Redesigning a minibinder against a Streptomyces DUF6415 protein

The surface this binder covers has a loop bearing tryptophan and prolines, a greasy stretch of helix beside it, and charged side chains farther along. It belongs to a DUF6415 family natural product biosynthesis protein from an unclassified Streptomyces. The structures and binding effects described here are computed, and none has been measured.

The target sequence: MTATPRAPRPEPHQVEQWKPPLPAERLAHIARLMREVRPLDEILDDTGDVLGNQAPPESEFEKIADRLRGDLKRLVSIALAAENTDGQVAALVERAGALRSEDLPGDYRTALGYLRRMAGVTHDLLERLAETGTVKEVA

The starting binder, 70 residues in three helices: MSREEQREEFIRQLREIASQIVEAGGRGDDQKLKYALNKLLELKRKIKRAGQEEALELAEYYENVFASYA

Predicted structure:
């Protein structure tokens, strides 16, 4: 039985990067899998920024809207490439299109409502794609 | 739990997850590897929500390390 060394806690002033004790092929494989899971995590992070306990700062609304539009575009592309025929996916894709064509409202309350609807559709579309097997379920 | 105690607990969890990634990657256990990678990212989101900036830096460090190799 070979014990894996514990990962170090780097000091803030250290310039050296920890190299995991693995062959290059294994490290490349880990990176490939990380690149596979990270885009879905970014979508979850974006929706969490809006749907969480605290509203995001108004100064961030435009950036968040841009990220959610990109997330919706990516999820729609994934659904179409997979030729997903689920009726709920189709309805969510239609709603995503409508939301992506709108500008962020200028009024705070209306803009926050818009962001919450975008985040909700984004979350629901990702969830339904996972349920229908088009994407892998995320934690 | 104090802010400092919470930070140290997050750091302990991050170190454990990073070790699990190395172990699973070394064994070629893709199911466990994907699980551990997802747990790292989930913990990073939790740390961000908690406002624990030093722990977040470590989470981002591990994320970058594991994403860096070709």
């Amino acid at each position: 039985m070979t014990a894996t060394p514990r990962a170090p806690r780097p000091e803030p002033h250290q310039v050296e990067q920890w190299k995991p004790p693995l062959p290059a092929e294994r490290l490349a494989h880990i990176a490939r899998l990380m690149r596979e899971v990270r885009p879905l995590d970014e979508i979850l992070d974006d929706t969490g920024d809006v749907l969480g306990n605290q509203a995001p700062p108004e100064s961030e609304f435009e950036k968040i809207a841009d990220r959610l539009r990109g997330d919706l575009k990516r999820l729609v592309s994934i659904a179409l490439a997979a030729e997903n025929t689920d009726g709920q996916v189709a309805a969510l894709v239609e709603r995503a299109g409508a939301l992506r064509s709108e500008d962020l409202p200028g009024d705070y309350r209306t803009a926050l409502g818009y962001l919450r609807r975008m985040a909700g559709v984004t979350h629901d579309l990702l969830e339904r794609l996972a349920e229908t097997g088009t994407v892998k379920e995320v934690a | 739990m104090s802010r400092e105690e919470q930070r140290e607990e997050f750091i302990r969890q991050l170190r454990e997850i990073a070790s699990q990634i190395v172990e699973a990657g070394g064994r070629g256990d893709d199911q466990k590897l994907k699980y551990a990678l997802n747990k790292l990212l989930e913990l990073k989101r939790k740390i961000k929500r908690a406002g624990q900036e030093e722990a977040l830096e470590l989470a981002e460090y591990y994320e970058n390390v594991f994403a860096s190799y070709a």

Each step adds mutations to the template, meaning the best binder so far, and is judged against it.

What effect does E8D+K48Q+V65L+F66V have? It is predicted to be very unfavourable, leaving no reliable pose. In the template, binder E8 pairs with target R9 and binder K48 with target D45 and D49, while binder V65 and F66 cover target W18 and P20. Disturbing both the charged and the greasy contacts may be too much.

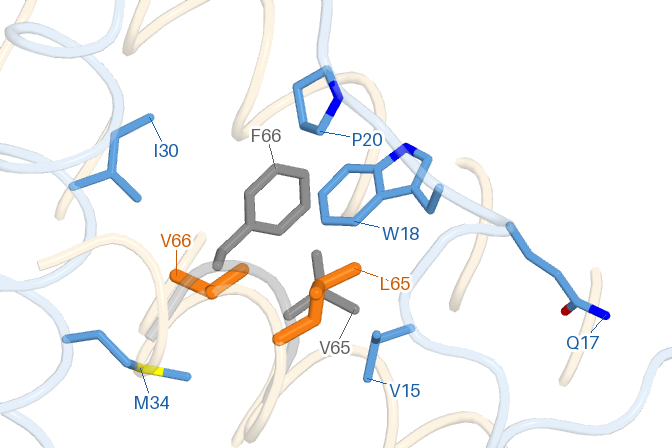
Binder mutations F66V+V65L near target W18, P20 and I30, with old side chains gray, new ones orange and target residues blue. In every panel, a dashed line is a polar contact in that particular model; only those that persist from model to model count as bonds in the text.

Is E8K+E16R+E23V+Y61H positive, negative or null for affinity? Null, by the prediction. Binder position 8 loses its salt bridge to target R9, and H61 trades the tyrosine's contacts with target Q17 and W18 for V15. The other two positions make no lasting contact. The lost interactions seem dispensable, or else compensated.

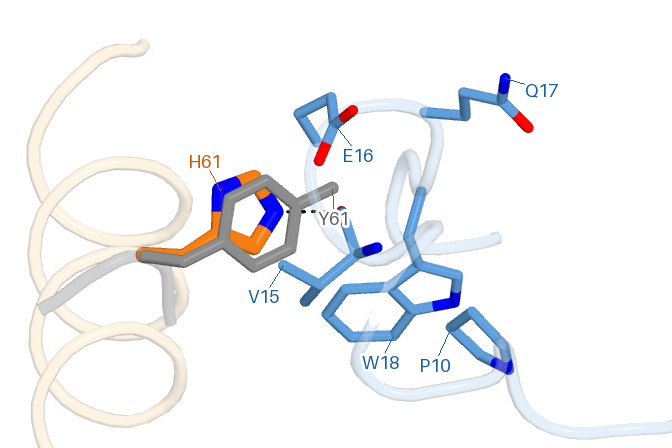
Binder Y61H beside target V15, Q17 and W18.

Does R15K+L41Y+A67L improve, impair or maintain binding? The model says it impairs it. Binder Y41 and L67 both reach target R38, but binder E63 stops packing there, and binder positions 15 and 66 lose hydrogen bonds to the target backbone. Those losses may outweigh the added packing.

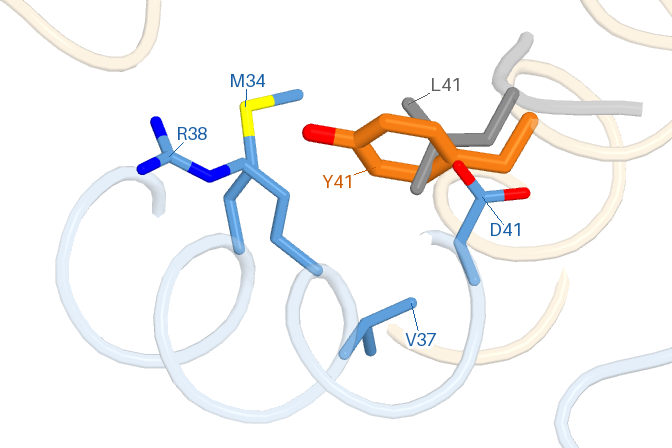
Binder L41Y with target M34, V37, R38 and D41.

How does I21L+L41Y change binding? It erodes predicted binding. Binder L21 only grazes target I30, where isoleucine sat snugly, and the tyrosine swaps target M34 for R38. Binder F66 and A67 also lose backbone hydrogen bonds, so either mutation could be responsible.

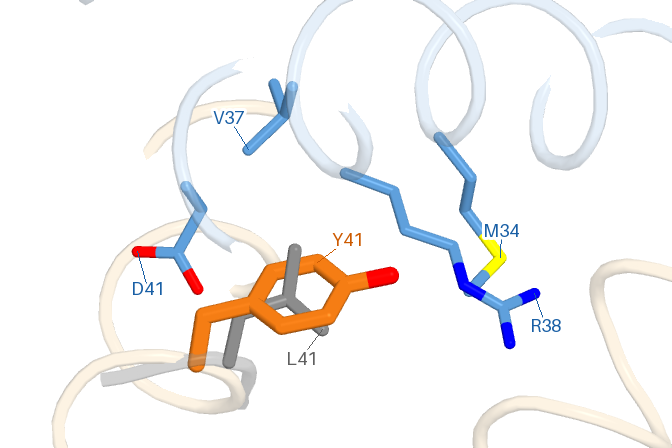
Binder L41Y against target M34, V37, R38 and D41.

What does G25W+E63H+S68P do to binding? Predicted binding suffers badly, and no dependable pose emerges. Binder G25 lies close to target L22, R26 and I30, perhaps leaving no room for tryptophan. Histidine also gives up the salt bridge to target R38, and proline tends to break helices.

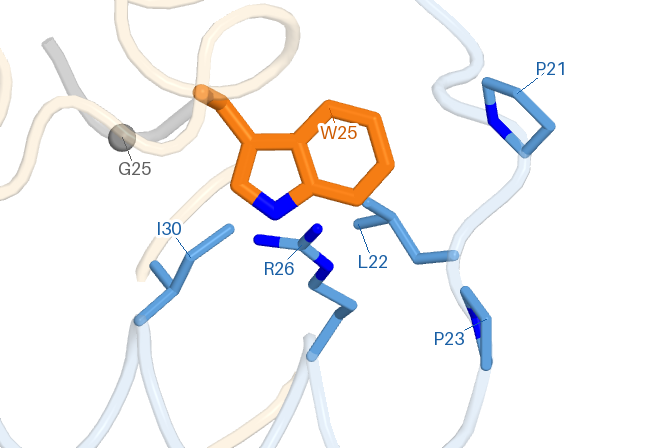
Binder G25W near target L22, R26 and I30.

How does K44D+E63R rate for affinity? Strongly negative, most likely. Binder E63 paired with target R38, and arginine now sets positive against positive. Binder position 44, formerly just brushing target D41, turns acidic and makes no lasting contact. Both charge reversals look ill suited to their neighbours.

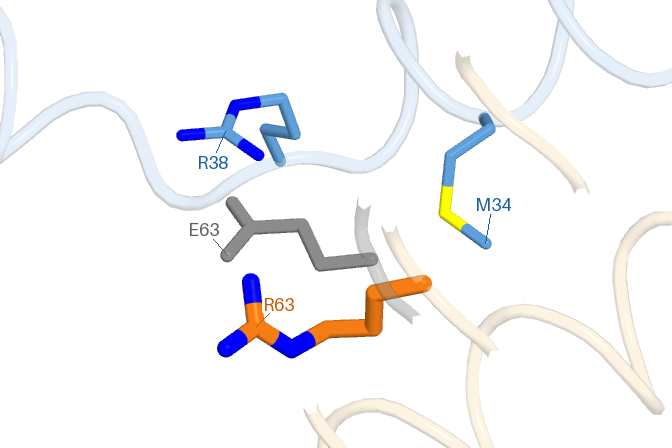
Binder E63R beside target M34 and R38.

Does R45S+A67F help or hinder? It is expected to hinder severely, with no trustworthy pose. Binder R45 lay along target D41, L44 and D45 and formed a salt bridge with the first. Serine has neither that reach nor that charge, though phenylalanine's bulk near target R35 could also matter.

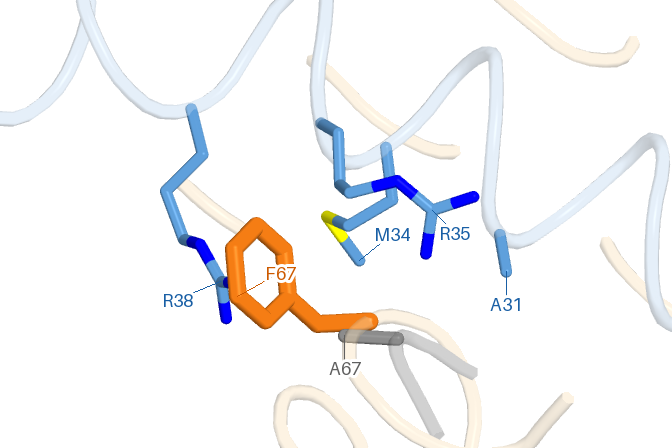
Binder A67F, laid onto the earlier design's pose, near target M34, R35 and R38.

How does binding respond to K34S+L56K+A67L? It gets a predicted boost, and this becomes the template. Binder L67 packs against target M34 and R38, where alanine offered only a backbone hydrogen bond. Serine gives up a salt bridge to target E36 but removes a positive charge near target K136, while binder K56 stays off the interface. A67L also appeared in a losing step, so its benefit may depend on its partners.

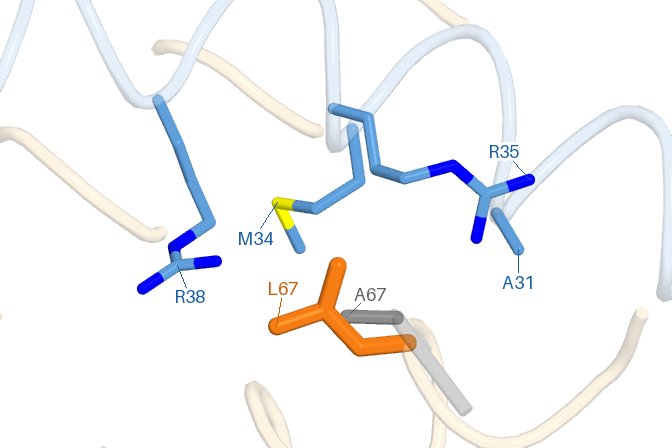
Binder A67L with target M34, R35 and R38.

What is the effect of R45Q+L67E? Very unfavourable, in the model. Binder Q45 still touches target D41 but cannot form the salt bridge, and binder K48 loses its pairing with target D49. Glutamate also puts a charge against greasy target M34, a plausible second cost.

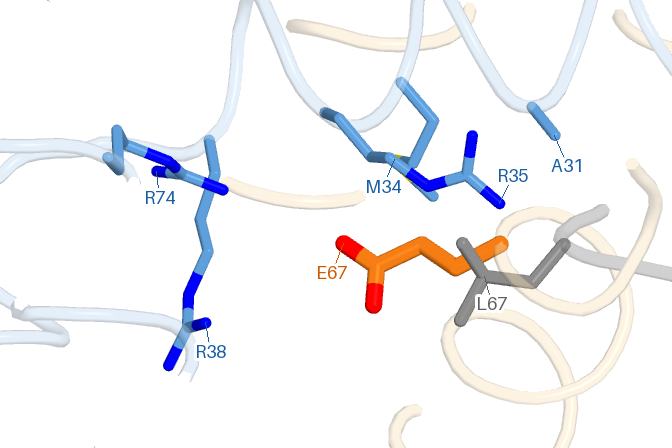
Binder L67E near target M34, R35 and R38.

Where does D30K+Y62W leave affinity? Probably far lower, and the pose becomes uncertain. Binder D30 hydrogen-bonded to target H29, a role lysine is poorly suited to inherit. Binder Y62 rested on target W18, where a larger ring may not fit.

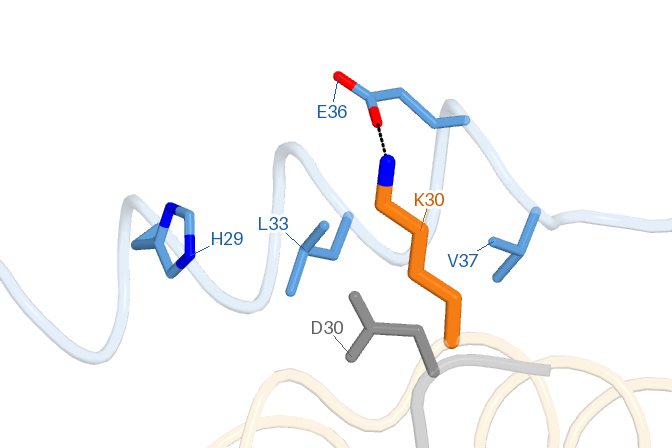
Binder D30K near target H29 and L33.

Does E42V+L67Q+Y69L strengthen or weaken binding? It likely weakens it greatly. Binder Q67 gains hydrogen bonds to target R35 and R38 but leaves M34. Binder V42 keeps the contact with target A139, and binder L69 keeps target P20 and L27 while adding I30. Losing leucine's packing may matter, but the contacts hardly explain so large a drop.

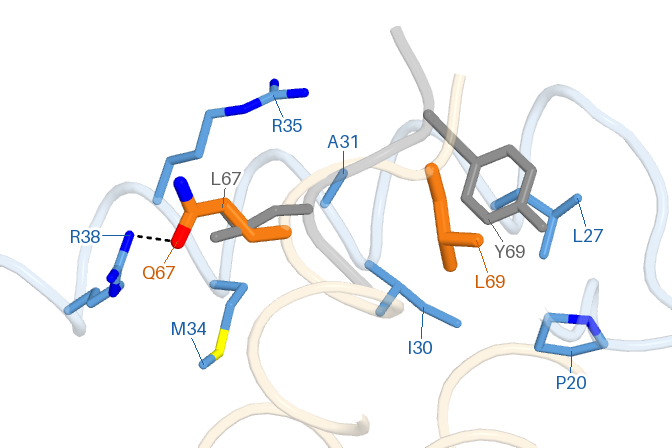
Binder Y69L+L67Q with target P20, L27, M34 and R38.

What happens with V22N+G26S+S34P+L67F? Modelled binding erodes sharply. Binder V22 nestled against target W18, P20, P21 and L22, and polar asparagine keeps only W18. Binder F67 retains its target neighbours and S26 has little contact, but proline may distort the second helix.

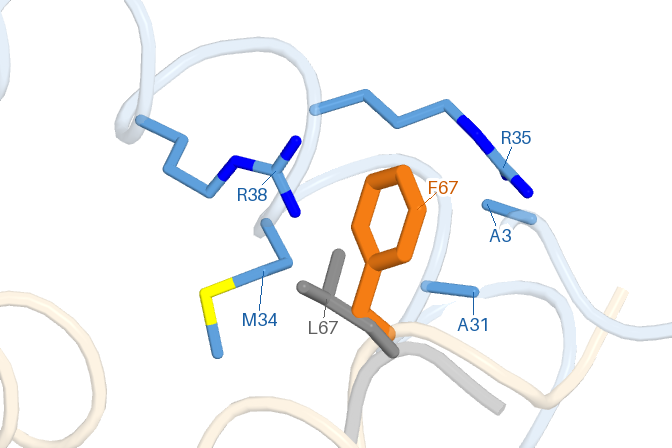
Binder L67F beside target M34, R35 and R38.

What effect does N38F+L41F+E57K+F66Q have? A very unfavourable one is predicted, and the binder shifts position. Binder F38 leaves target V37 for L44, L126, E127 and A130, binder F41 loses target M34, and polar Q66 sits among greasy side chains. Binder K57 makes no lasting contact. The new rings may not fit the original pose.

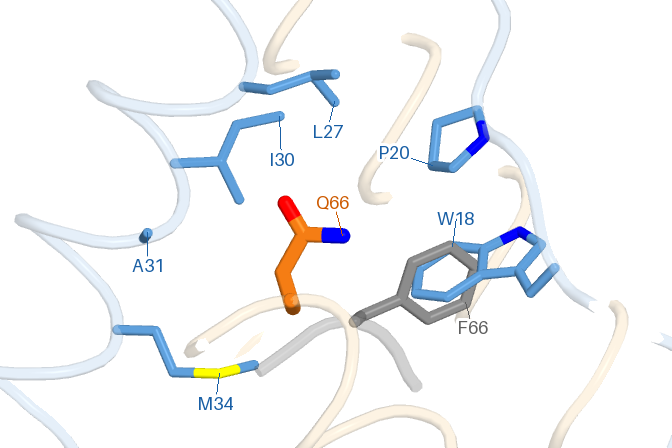
Binder F66Q among target W18, I30 and M34.

Is S34M+R49Y+V65I+L67R positive or negative for affinity? Heavily negative, most likely. Binder R49 formed salt bridges with target D45 and D49, whereas tyrosine merely skims D45. Binder R67 stops packing against target R38, and binder I65 loses target Q17. Methionine's added contact with target V37 apparently cannot compensate.

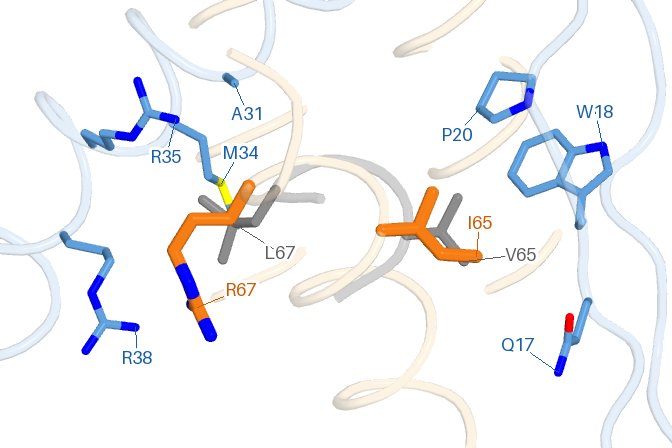
Binder L67R+V65I near target W18, P20, M34 and R38.

Does E42F+Y62F improve, impair or maintain binding? It likely impairs it. Binder F42 keeps target A139, and binder F62 keeps target W18 while adding A7. Elsewhere, binder R15 approaches the like-charged target R9 and binder L41 loses target R38, so the cost may be indirect.

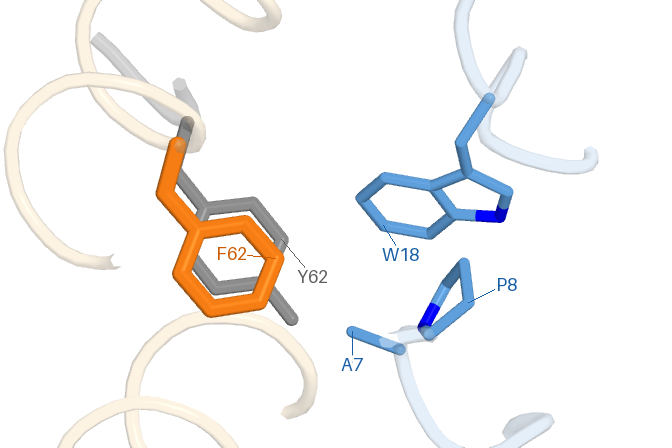
Binder Y62F with target A7, P8 and W18.

How does R45Q+S68E change binding? It erodes computed binding drastically, leaving no convincing pose. Glutamate replaces binder S68, which hydrogen-bonded to target Q17, and the salt bridge to target D41 goes again. Every replacement of binder R45 has accompanied a large loss, which suggests it matters, though it never changes alone.

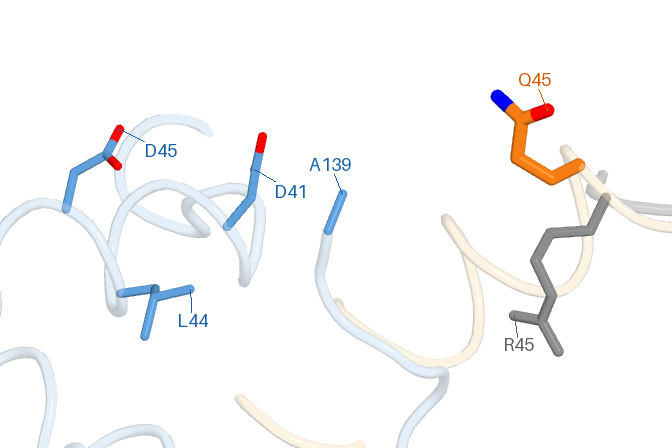
Binder R45Q near target D41, L44 and D45.

What does L37I+L41Y do to binding? Predicted binding improves, and the pair joins the template. Binder I37 keeps target L33 and M34 and adds V37, while binder Y41 covers the same target residues as leucine did, M34, V37, R38 and D41. L41Y appeared in two earlier losses, so it may need this isoleucine or the updated template.

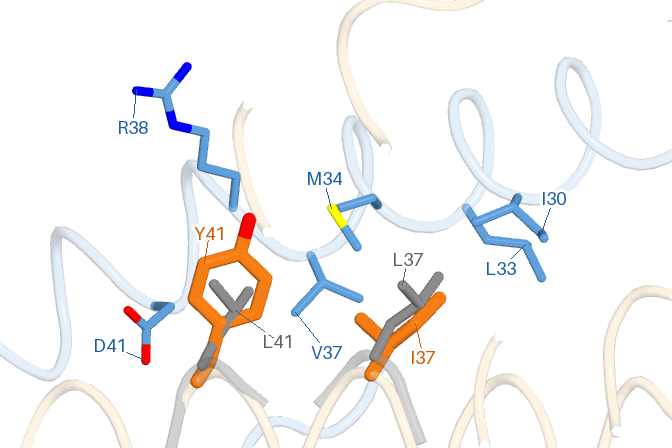
Binder L41Y+L37I against target L33, M34, V37 and R38.

How does N38I+E63I+N64E+F66L rate for affinity? Positive, most likely, and all four are kept. Binder I38 packs against target V37, K136 and V138, where asparagine made only glancing contact. Binder I63 exchanges the salt bridge to target R38 for packing on M34, binder L66 preserves the ring's contacts, and binder E64 stays off the interface. Fuller hydrophobic coverage plausibly explains the gain.

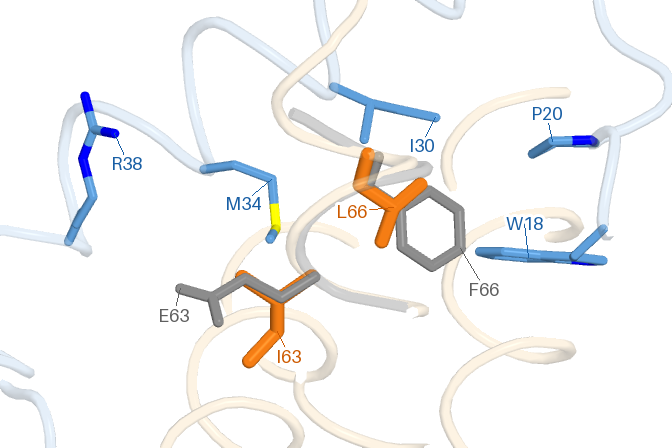
Binder F66L+E63I with target W18, I30, M34 and R38.

That last design is the best overall. It carries K34S+L37I+N38I+L41Y+L56K+E63I+N64E+F66L+A67L and is predicted to bind far better than the start, with a confidently modelled interface.

The final sequence: MSREEQREEFIRQLREIASQIVEAGGRGDDQKLSYAIIKLYELKRKIKRAGQEEAKELAEYYIEVLLSYA

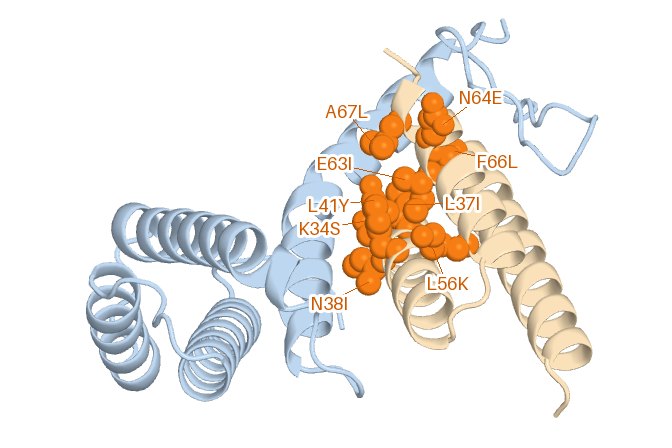
The final complex, with the target pale blue, the binder pale orange and side chains that differ from the start as orange spheres.

The predictions favor hydrophobic coverage of target I30, L33, M34 and V37. The binder supplies leucine or isoleucine at 21, 33, 37, 38, 63, 66 and 67, plus Y41, which also hydrogen-bonds to the backbone of target M34. The target's loop from W18 to L22 suits nonpolar and aromatic partners, here binder A18, V22, Y61, Y62, V65 and Y69.

Around that core, the predictions favor positive side chains at binder 44, 45, 48 and 49, facing acidic target D41, D45 and D49, and a hydrogen-bonding aspartate at binder 30 for target H29. The salt bridges to target R9 and R38 appear expendable.

They disfavor a positive charge facing target R38, polar replacements at binder 22, 66 or 67, tryptophan at binder 25, and prolines within the helices. Since every step combines mutations, each of these preferences remains an inference.